Replacements at the Interface of a Minibinder for a DUF6869 Domain Protein

The target is a DUF6869 domain-containing protein from Nitriliruptor alkaliphilus; the sequence below may be only one domain of it.

Target sequence: MQEDEGWGAGDLALYWRYVATFREAASRSERLWREASEVPIAAFLADQTSPSATPSEAVWETVMLLIETAPDDDALCWLGAGPVEDLAVHHGNAFIDQFVLAGRRDPRFRAALRCAWLDGASKQVRVALESLRSDR

The site is mostly helical. Nonpolar and aromatic residues (F22, W33, C77, W78, A81, W117) lie among charged ones: R23 and R28 are positive, while D74, E85 and D119 are negative. The binder is a 94-residue minibinder.

Starting binder sequence: SSIFILIVVRPRPGSIVIRVEIDSDDDDEIDDLFSAIIEALASFDDVTVDRSGPDHLAITASPDVADAVLPVLFPVLGIDDDDFDGVASVRRRR

Modelled complex:
């Protein structure tokens, strides 16, 4: 469900539990994998960040909400290597102003960006974002 | 100086991507570590290794194979498996 009014606390809790469950499985050599389709925020992000999508502003709002609610630096890195990277690589030109503004204003967003691989992004996106990743 | 190694494990449809990034001034050290990873993974049939940049290595495998791959990578990269929770950064001395 893409909410017209945004994601509720239950949606966020389910997303971060999914992320925590995946992280715990990886750290204990036991795997508990979930299809993204079983977690509403994860399904929305997978759909909206795909190369063939025409993402709405809701995807940006969702990413920023996850940045705000990420429980620790490793969760920010997870977002950086996941939906942040996917958005930058597949749709970065469409969101370049938002990326630059968030990167200037939000140290949590910058932390996520440092985990993003921009190899597949356009030159314009790579140039705009590289300086924002280097100010650590 | 030090080498920083960042590992992120990411789910993808039907597979797991293990992402290894090495932050080092020494290109030979990066090459040596990536070669050690590739060599350590040579016995796996269902593993794809892709070097997408000079300091980026992606390892793609099914979830079951990835469970076997991660313990092989830990000693190569100097990661303590007790500290790994799908994301790890490690400072490594020469």
């Amino acid at each position: 469900m893409q909410e017209d009014e945004g994601w509720g606390a239950g949606d966020l809790a389910l997303y971060w539990r999914y992320v925590a469950t995946f992280r715990e499985a990886a750290s204990r050599s036991e795997r508990l994998w979930r299809e993204a389709s079983e977690v509403p925020i994860a399904a929305f992000l997978a759909d909206q960040t795909s190369p063939s999508a025409t993402p709405s502003e809701a995807v940006w709002e969702t990413v920023m909400l996850l940045i705000e609610t990420a429980p620790d630096d490793d969760a920010l890195c997870w977002l950086g290597a996941g939906p942040v990277e996917d958005l930058a690589v597949h749709h970065g030109n469409a969101f370049i102003d938002q990326f630059v503004l968030a990167g200037r204003r939000d140290p949590r967003f910058r932390a996520a960006l440092r985990c993003a691989w921009l190899d597949g992004a356009s030159k314009q996106v790579r140039v705009a974002l590289e300086s924002l990743r280097s100010d650590r | 100086s030090s080498i920083f190694i960042l590992i992120v494990v990411r789910p993808r449809p039907g597979s797991i991507v293990i992402r290894v990034e090495i932050d080092s001034d020494d290109d030979d050290e990066i090459d040596d570590l990536f070669s050690a990873i590739i060599e350590a993974l040579a016995s796996f049939d269902d593993v794809t290794v892709d070097r997408s940049g000079p300091d980026h290595l992606a390892i793609t495998a099914s979830p079951d194979v990835a469970d076997a791959v991660l313990p092989v990578l830990f000693p190569v990269l100097g990661i303590d498996d007790d500290d790994f929770d799908g994301v790890a950064s490690v400072r490594r001395r020469r």

In the starting model, the binder's first two strands cover much of the site, with help from strand 4, helix 2 and the loop and strand near its C-terminus. The structures and binding effects described here are computed, not measured, however plausible they look. Each variant is compared with the baseline, the best design up to that point.

1. The first variant combines the replacements A58I, on strand 4, and D85L, in a loop. It scores far below the baseline in predicted binding, and the model finds no settled placement for it. In the baseline, binder D85 forms a salt bridge with target R23 and a hydrogen bond through its own backbone, though it also sits near the like charge of D74. A58 only grazes W117. Leucine has no polar group to offer R23, which may matter here, but the two replacements are not separated. The baseline stays.

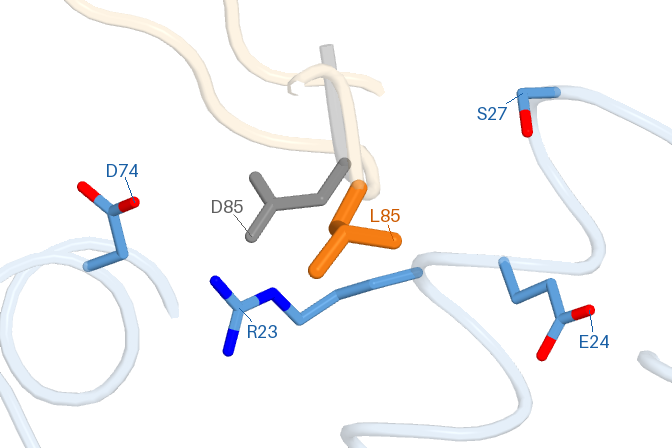
D85L in close-up, with the old side chain gray, the new one orange and target residues R23, E24, S27 and D74 blue. Only one of the repeated predictions is pictured each time, with dashes for its possible hydrogen bonds; the description keeps to bonds found in a majority of the models.

2. H56E, on strand 4, is paired with L70H, on helix 2. This variant also scores far below the baseline, again without a reliable placement. Binder H56 rests against target W117 and hydrogen-bonds to D119, while L70 has only slight contact with A26. Glutamate would bring a negative charge towards the negative D119, a likely source of repulsion. The baseline is unchanged.

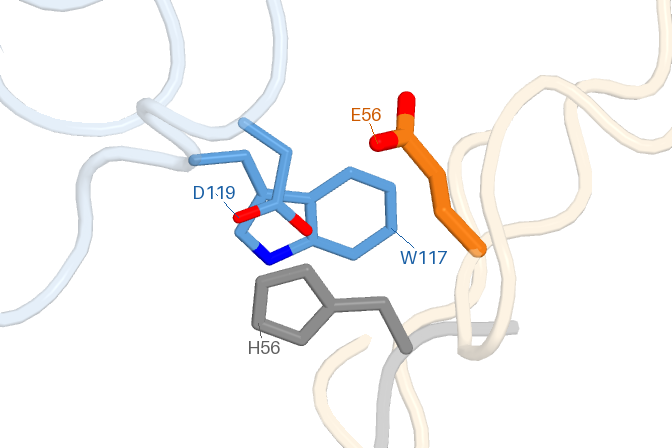
H56E beside target residues W117 and D119.

3. Here L6F and R19E change strands 1 and 2. The predicted result is far below the baseline, and the binding position is not resolved. Binder R19 bonds to the backbone of target A81, lies against W117 and forms a salt bridge with E85; L6 covers C77. Reversing the charge at position 19 sets glutamate against E85, which probably hurts, although L6F may contribute. The baseline is retained.

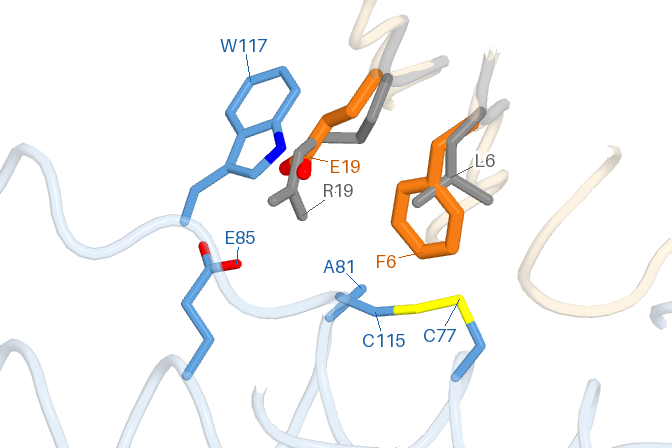
R19E and L6F laid onto the earlier design's pose, near target residues C77, A81, E85, C115 and W117.

4. R19I is combined with P63E, a loop replacement. Far below the baseline is where this variant scores, and it too lacks a dependable pose. Isoleucine can supply neither the charge that R19 offers target E85 nor its hydrogen bond to A81, a plausible reason for the drop. P63, which sits against W33, changes at the same time, so the blame cannot be assigned. The baseline stands.

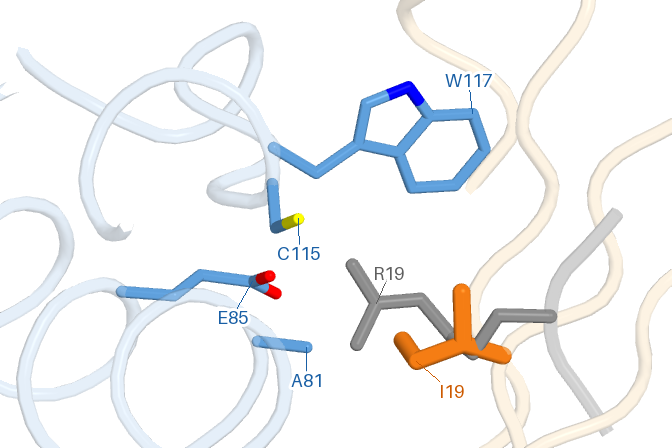
R19I near target residues A81, E85, C115 and W117.

5. V9I, on strand 1, joins D85N, in the loop near target R23. The variant scores above the baseline and replaces it. I9 still covers F22, as V9 did. N85 keeps the backbone hydrogen bond to R23 and rests against that residue, but the salt bridge is gone; elsewhere, R10 loses its contact with G82. Removing a negative charge from beside D74 may outweigh the lost salt bridge, though V9I could also help.

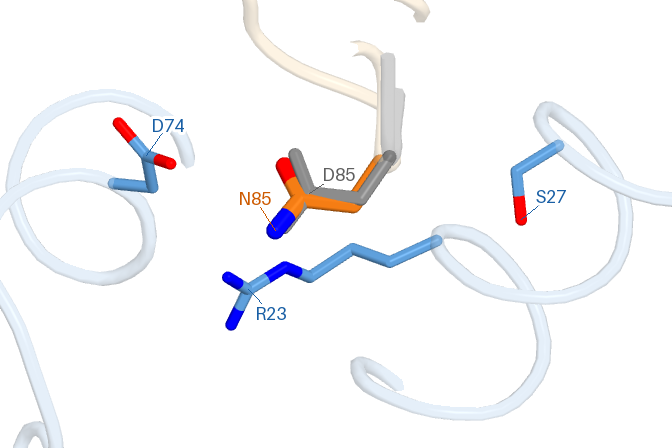
D85N with target residues R23, S27 and D74.

6. The next pair is H56K, on strand 4, and D67A, on helix 2. It scores above the baseline, so both replacements are carried forward. K56 stays against target W117 and exchanges the hydrogen bond to D119 for a salt bridge. At position 67 the salt bridge with R31 disappears, and alanine lies against E30 instead. N85 also gains a hydrogen bond to D74. Lysine's positive charge suits D119, a reasonable but unisolated explanation.

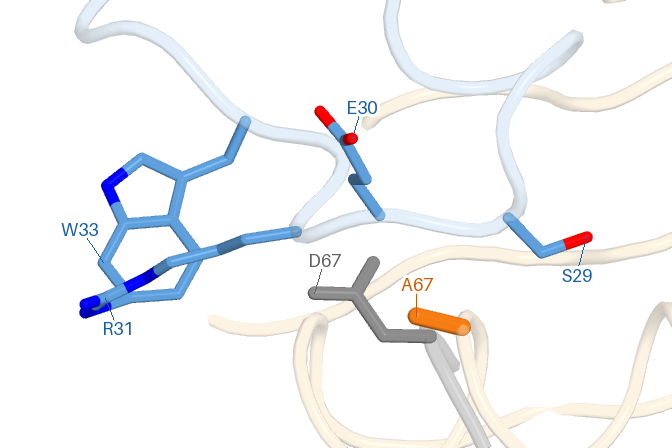
D67A near target residues S29, E30, R31 and W33.

7. L6S, on strand 1, accompanies P63I, in a loop. This variant scores below the baseline, which is kept. S6 loses the hold that L6 had on target C77, whereas I63 gains firmer contact with W33 and R34. The whole pose shifts, bringing I16 against F22 and D81 into a salt bridge with R28. Small, polar serine is probably a poor substitute for leucine beside C77, and the new contacts do not make up the difference.

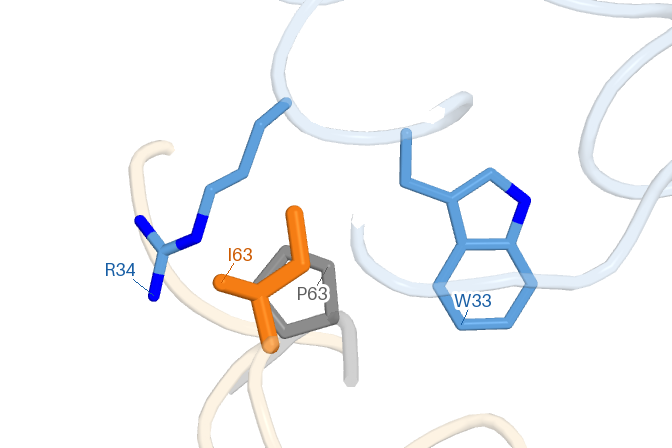
P63I, with the old binder laid onto the new pose, near target residues W33 and R34.

8. Two helix 2 positions change together in A67V and L70K. The variant scores far below the baseline, which remains in place. V67 leaves target E30 for S29 and W33, and the side chain of K70 hydrogen-bonds to the backbone of A26. I9 loses its contact with W78. Most of these changes look favorable, so the contacts do not explain the size of the drop.

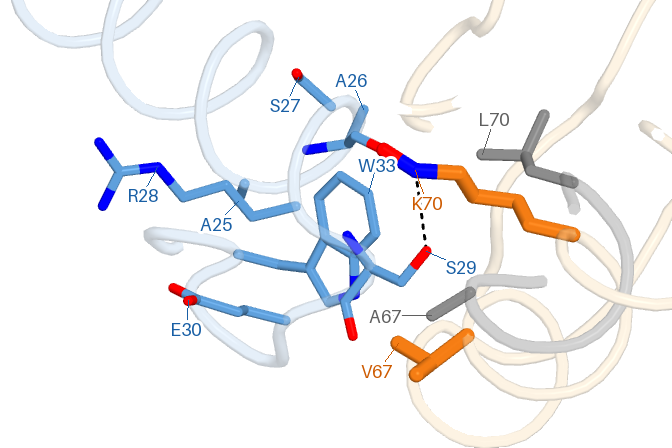
A67V and L70K facing target residues A25, A26, S27, R28, S29, E30 and W33.

9. K56L and A67L put leucine on strand 4 and helix 2. Predicted binding falls far below the baseline, which is not replaced. L56 still lies against target W117 but gives up the salt bridge with D119. L67 spreads over E30, R31 and W33, and I16 gains F22, while N85 loses its hydrogen bond to D74. An uncharged side chain cannot answer D119, which may be part of the cost; A67L may be another.

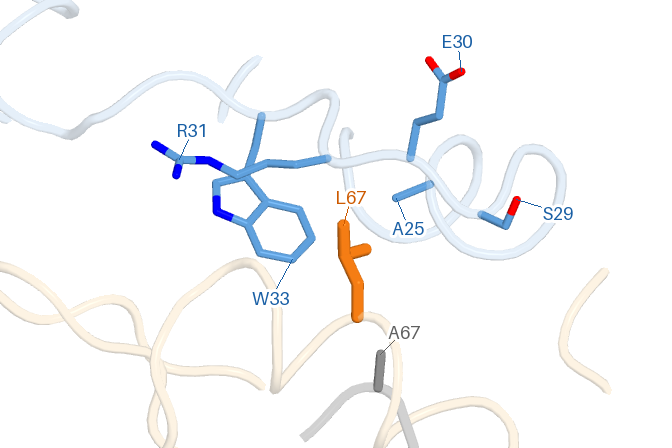
A67L among target residues A25, S29, E30, R31 and W33.

10. G53L, in a loop, is made with P71Q, on helix 2. The variant scores above the baseline and takes its place. G53 has no steady contact with the target, whereas L53 lies against D119. Position 71 touches nothing on the target before or after. I16 gains contact with F22, and I9 loses W78. The added surface of leucine is a likely contributor, though P71Q could act in ways the contacts do not show.

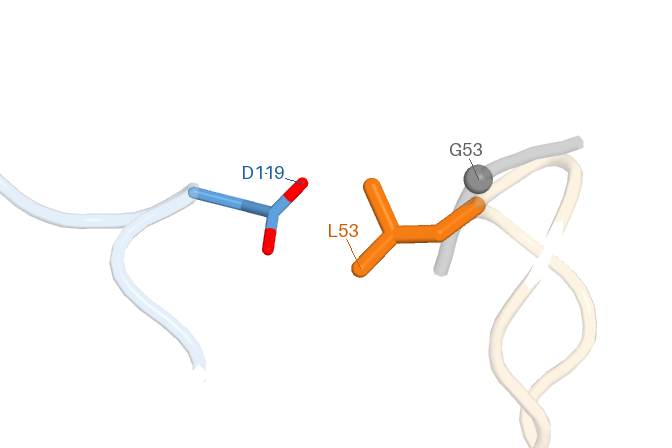
G53L near target residue D119.

11. F84M, in a loop, and V87T, on strand 5, alter neighboring parts of the binder. The result is far below the baseline, which holds. M84 loses the contact F84 makes with target S27. T87 has only slight contact with R23 and D74, where V87 covers D74, C77 and W78. A88 gains C77, but L6 loses it, and N85 loses its backbone hydrogen bond to R23. Threonine's polarity may suit the surface of C77 and W78 less well than valine does.

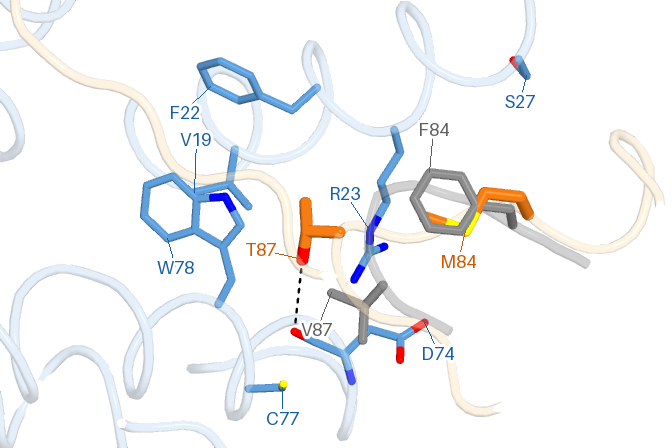
V87T and F84M near target residues V19, F22, R23, S27, D74, C77 and W78.

12. Strand 4 takes A58T while the loop takes F84L. This variant scores far below the baseline, leaving it in force. T58 grazes target W117 just as A58 does, and L84 remains against S27. Farther off, K56 loses its packing against D119 and N85 its backbone hydrogen bond to R23. Leucine lacks phenylalanine's aromatic ring, but the contacts explain the large drop only in part.

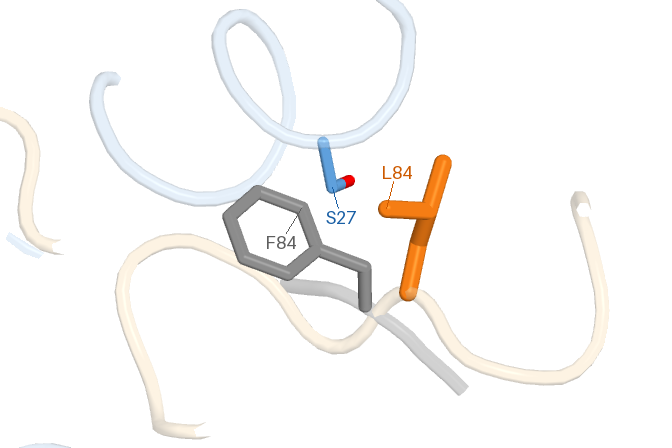
F84L beside target residue S27.

13. I9L and R19Q fall on strands 1 and 2. Together they score far below the baseline, which is kept. L9 moves from target F22 to A26. Q19 still lies against W117 but loses the salt bridge with E85 and both the packing and the hydrogen bond at A81. Glutamine is polar but uncharged, so it cannot replace arginine's attraction to E85; the shift at position 9 may add to the loss.

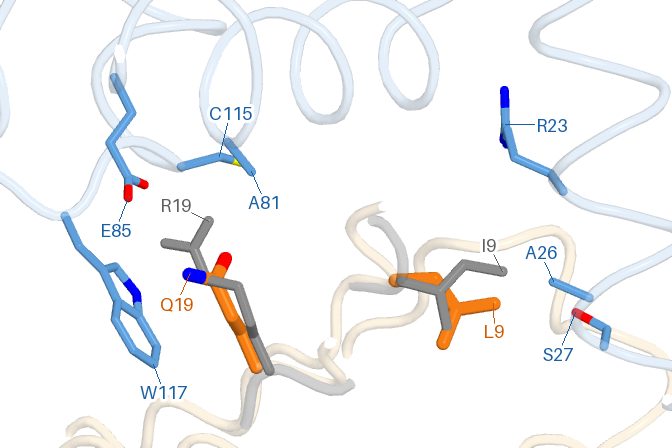
R19Q and I9L near target residues R23, A26, S27, A81, E85, C115 and W117.

14. R10Y and P11W are adjacent replacements on strand 1. The variant scores far below the baseline, so nothing is carried forward. Y10 has slight contact with target F22 and W78 and loses R10's hydrogen bond to the backbone of A81. W11 only brushes Y18, F22 and W78, where P11 sits firmly against the latter two. Tryptophan's bulk may be hard to accommodate there. A67 gains S27, without evident benefit.

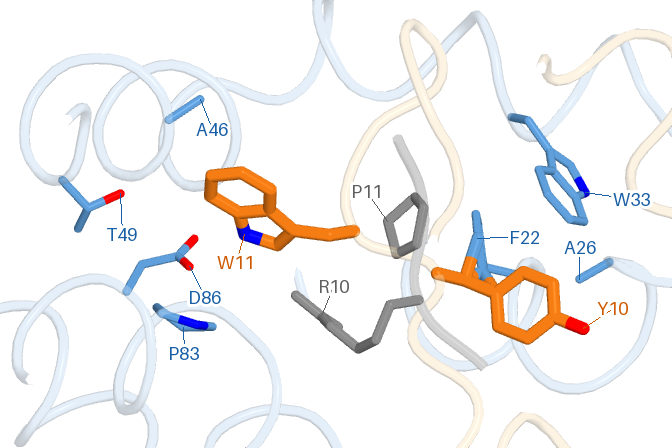
R10Y and P11W with target residues F22, A26, W33, A46, T49, P83 and D86.

15. P11L, on strand 1, comes with V87A, on strand 5. Its predicted binding is far below the baseline, which stays. L11 keeps target F22 and W78 and adds Y18, while A87 keeps D74 and C77 but gives up W78. V8 gains C77; R10 loses its packing on A81, and R19 its hydrogen bond there. Alanine's smaller side chain probably fills less space beside W78, but P11L is not cleared.

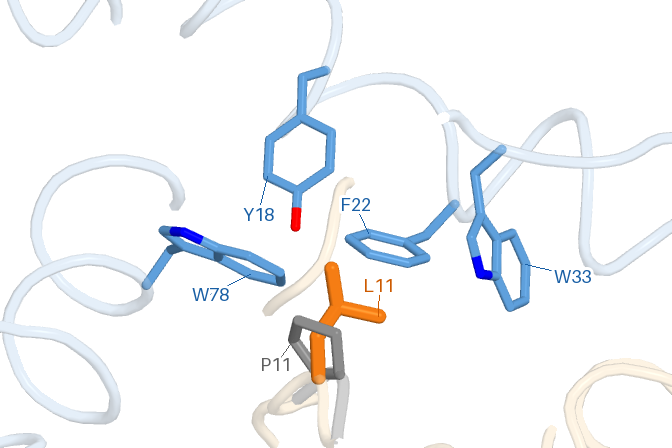
P11L near target residues Y18, F22, W33 and W78.

16. K56Y, on strand 4, is joined by A66R, on helix 2. The variant scores far below the baseline and is set aside. Y56 remains against target W117 but loses D119, both as a salt bridge and as a packing partner. R66 trades a slight touch on A26 for contact with W33, and I16 loses F22. Tyrosine brings an aromatic ring but no positive charge for D119, a plausible weakness.

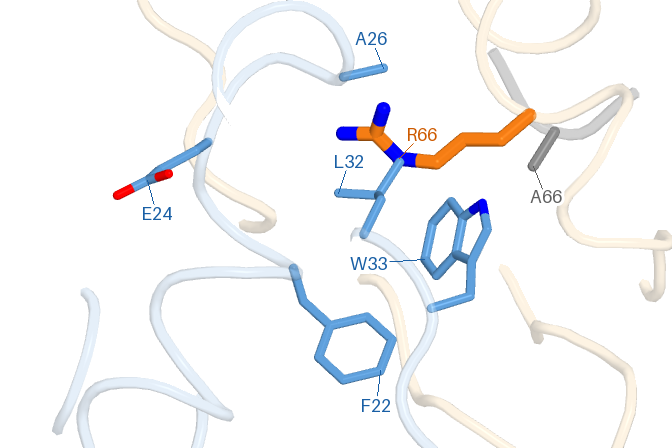
A66R near target residues F22, E24, A26, L32 and W33.

17. R19F, on strand 2, and A67D, on helix 2, form this variant. It scores far below the baseline, with no trustworthy placement. Phenylalanine cannot form R19's salt bridge with target E85, which likely counts against it. A67 lies against R28 in the baseline; what aspartate does there cannot be read from an unsettled model.

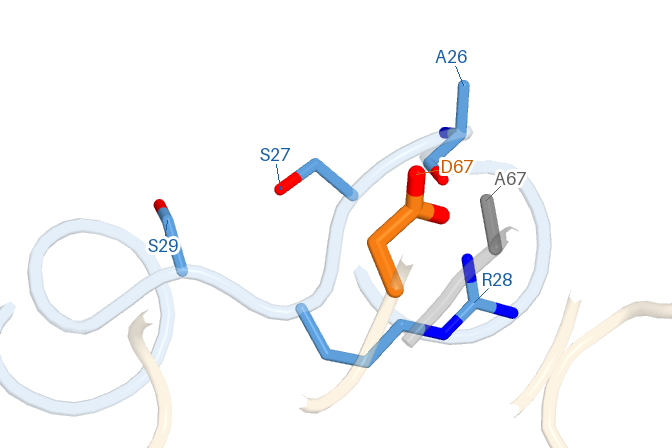
A67D near target residues A26, S27, R28 and S29.

The best design overall is therefore the baseline set by G53L and P71Q, which also carries V9I, D85N, H56K and D67A. Its predicted binding is far above that of the starting design, and its modelled interface is confident.

Final binder sequence: SSIFILIVIRPRPGSIVIRVEIDSDDDDEIDDLFSAIIEALASFDDVTVDRSLPDKLAITASPDVAAAVLQVLFPVLGIDDDDFNGVASVRRRR

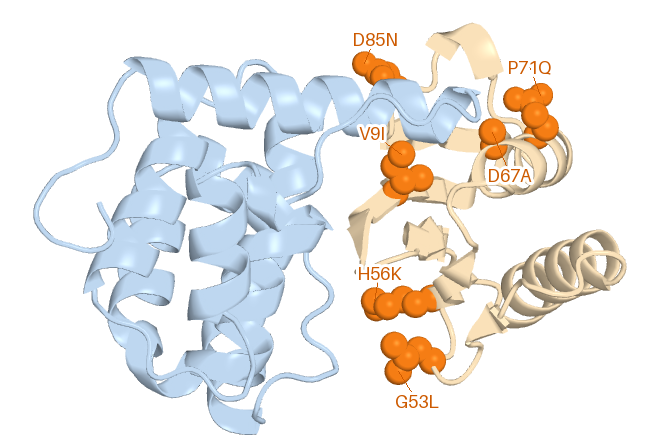
The whole final complex, with the target pale blue, the binder pale orange and the side chains that differ from the start shown as orange spheres.

What this target wants from a binder

The predictions favor a nonpolar strand 1 flanked by well-placed charges. Binder L6, V8, I9 and P11 cover target C77, A81, F22 and W78, with I16 and V87 extending that surface. Compact, nonpolar side chains suit these positions; the polar, bulkier or smaller replacements tried at 6, 11 and 87 all score lower, though always alongside a second change.

Position 19 calls for arginine, which serves E85, A81 and W117 together: glutamate, isoleucine, glutamine and phenylalanine all appear in variants far below the baseline. Position 56 favors lysine, which pairs with D119 while lying against W117; glutamate, leucine and tyrosine fare poorly there, again in pairs. Near D74, asparagine at 85 is favored over aspartate, and leucine does badly. Phenylalanine at 84 and alanine at 67 are also best kept, although the contacts explain less about why.

Above all, avoid placing negative charge towards E85 or D119, and do not count new contacts as gains in themselves: several variants add them and still score far lower.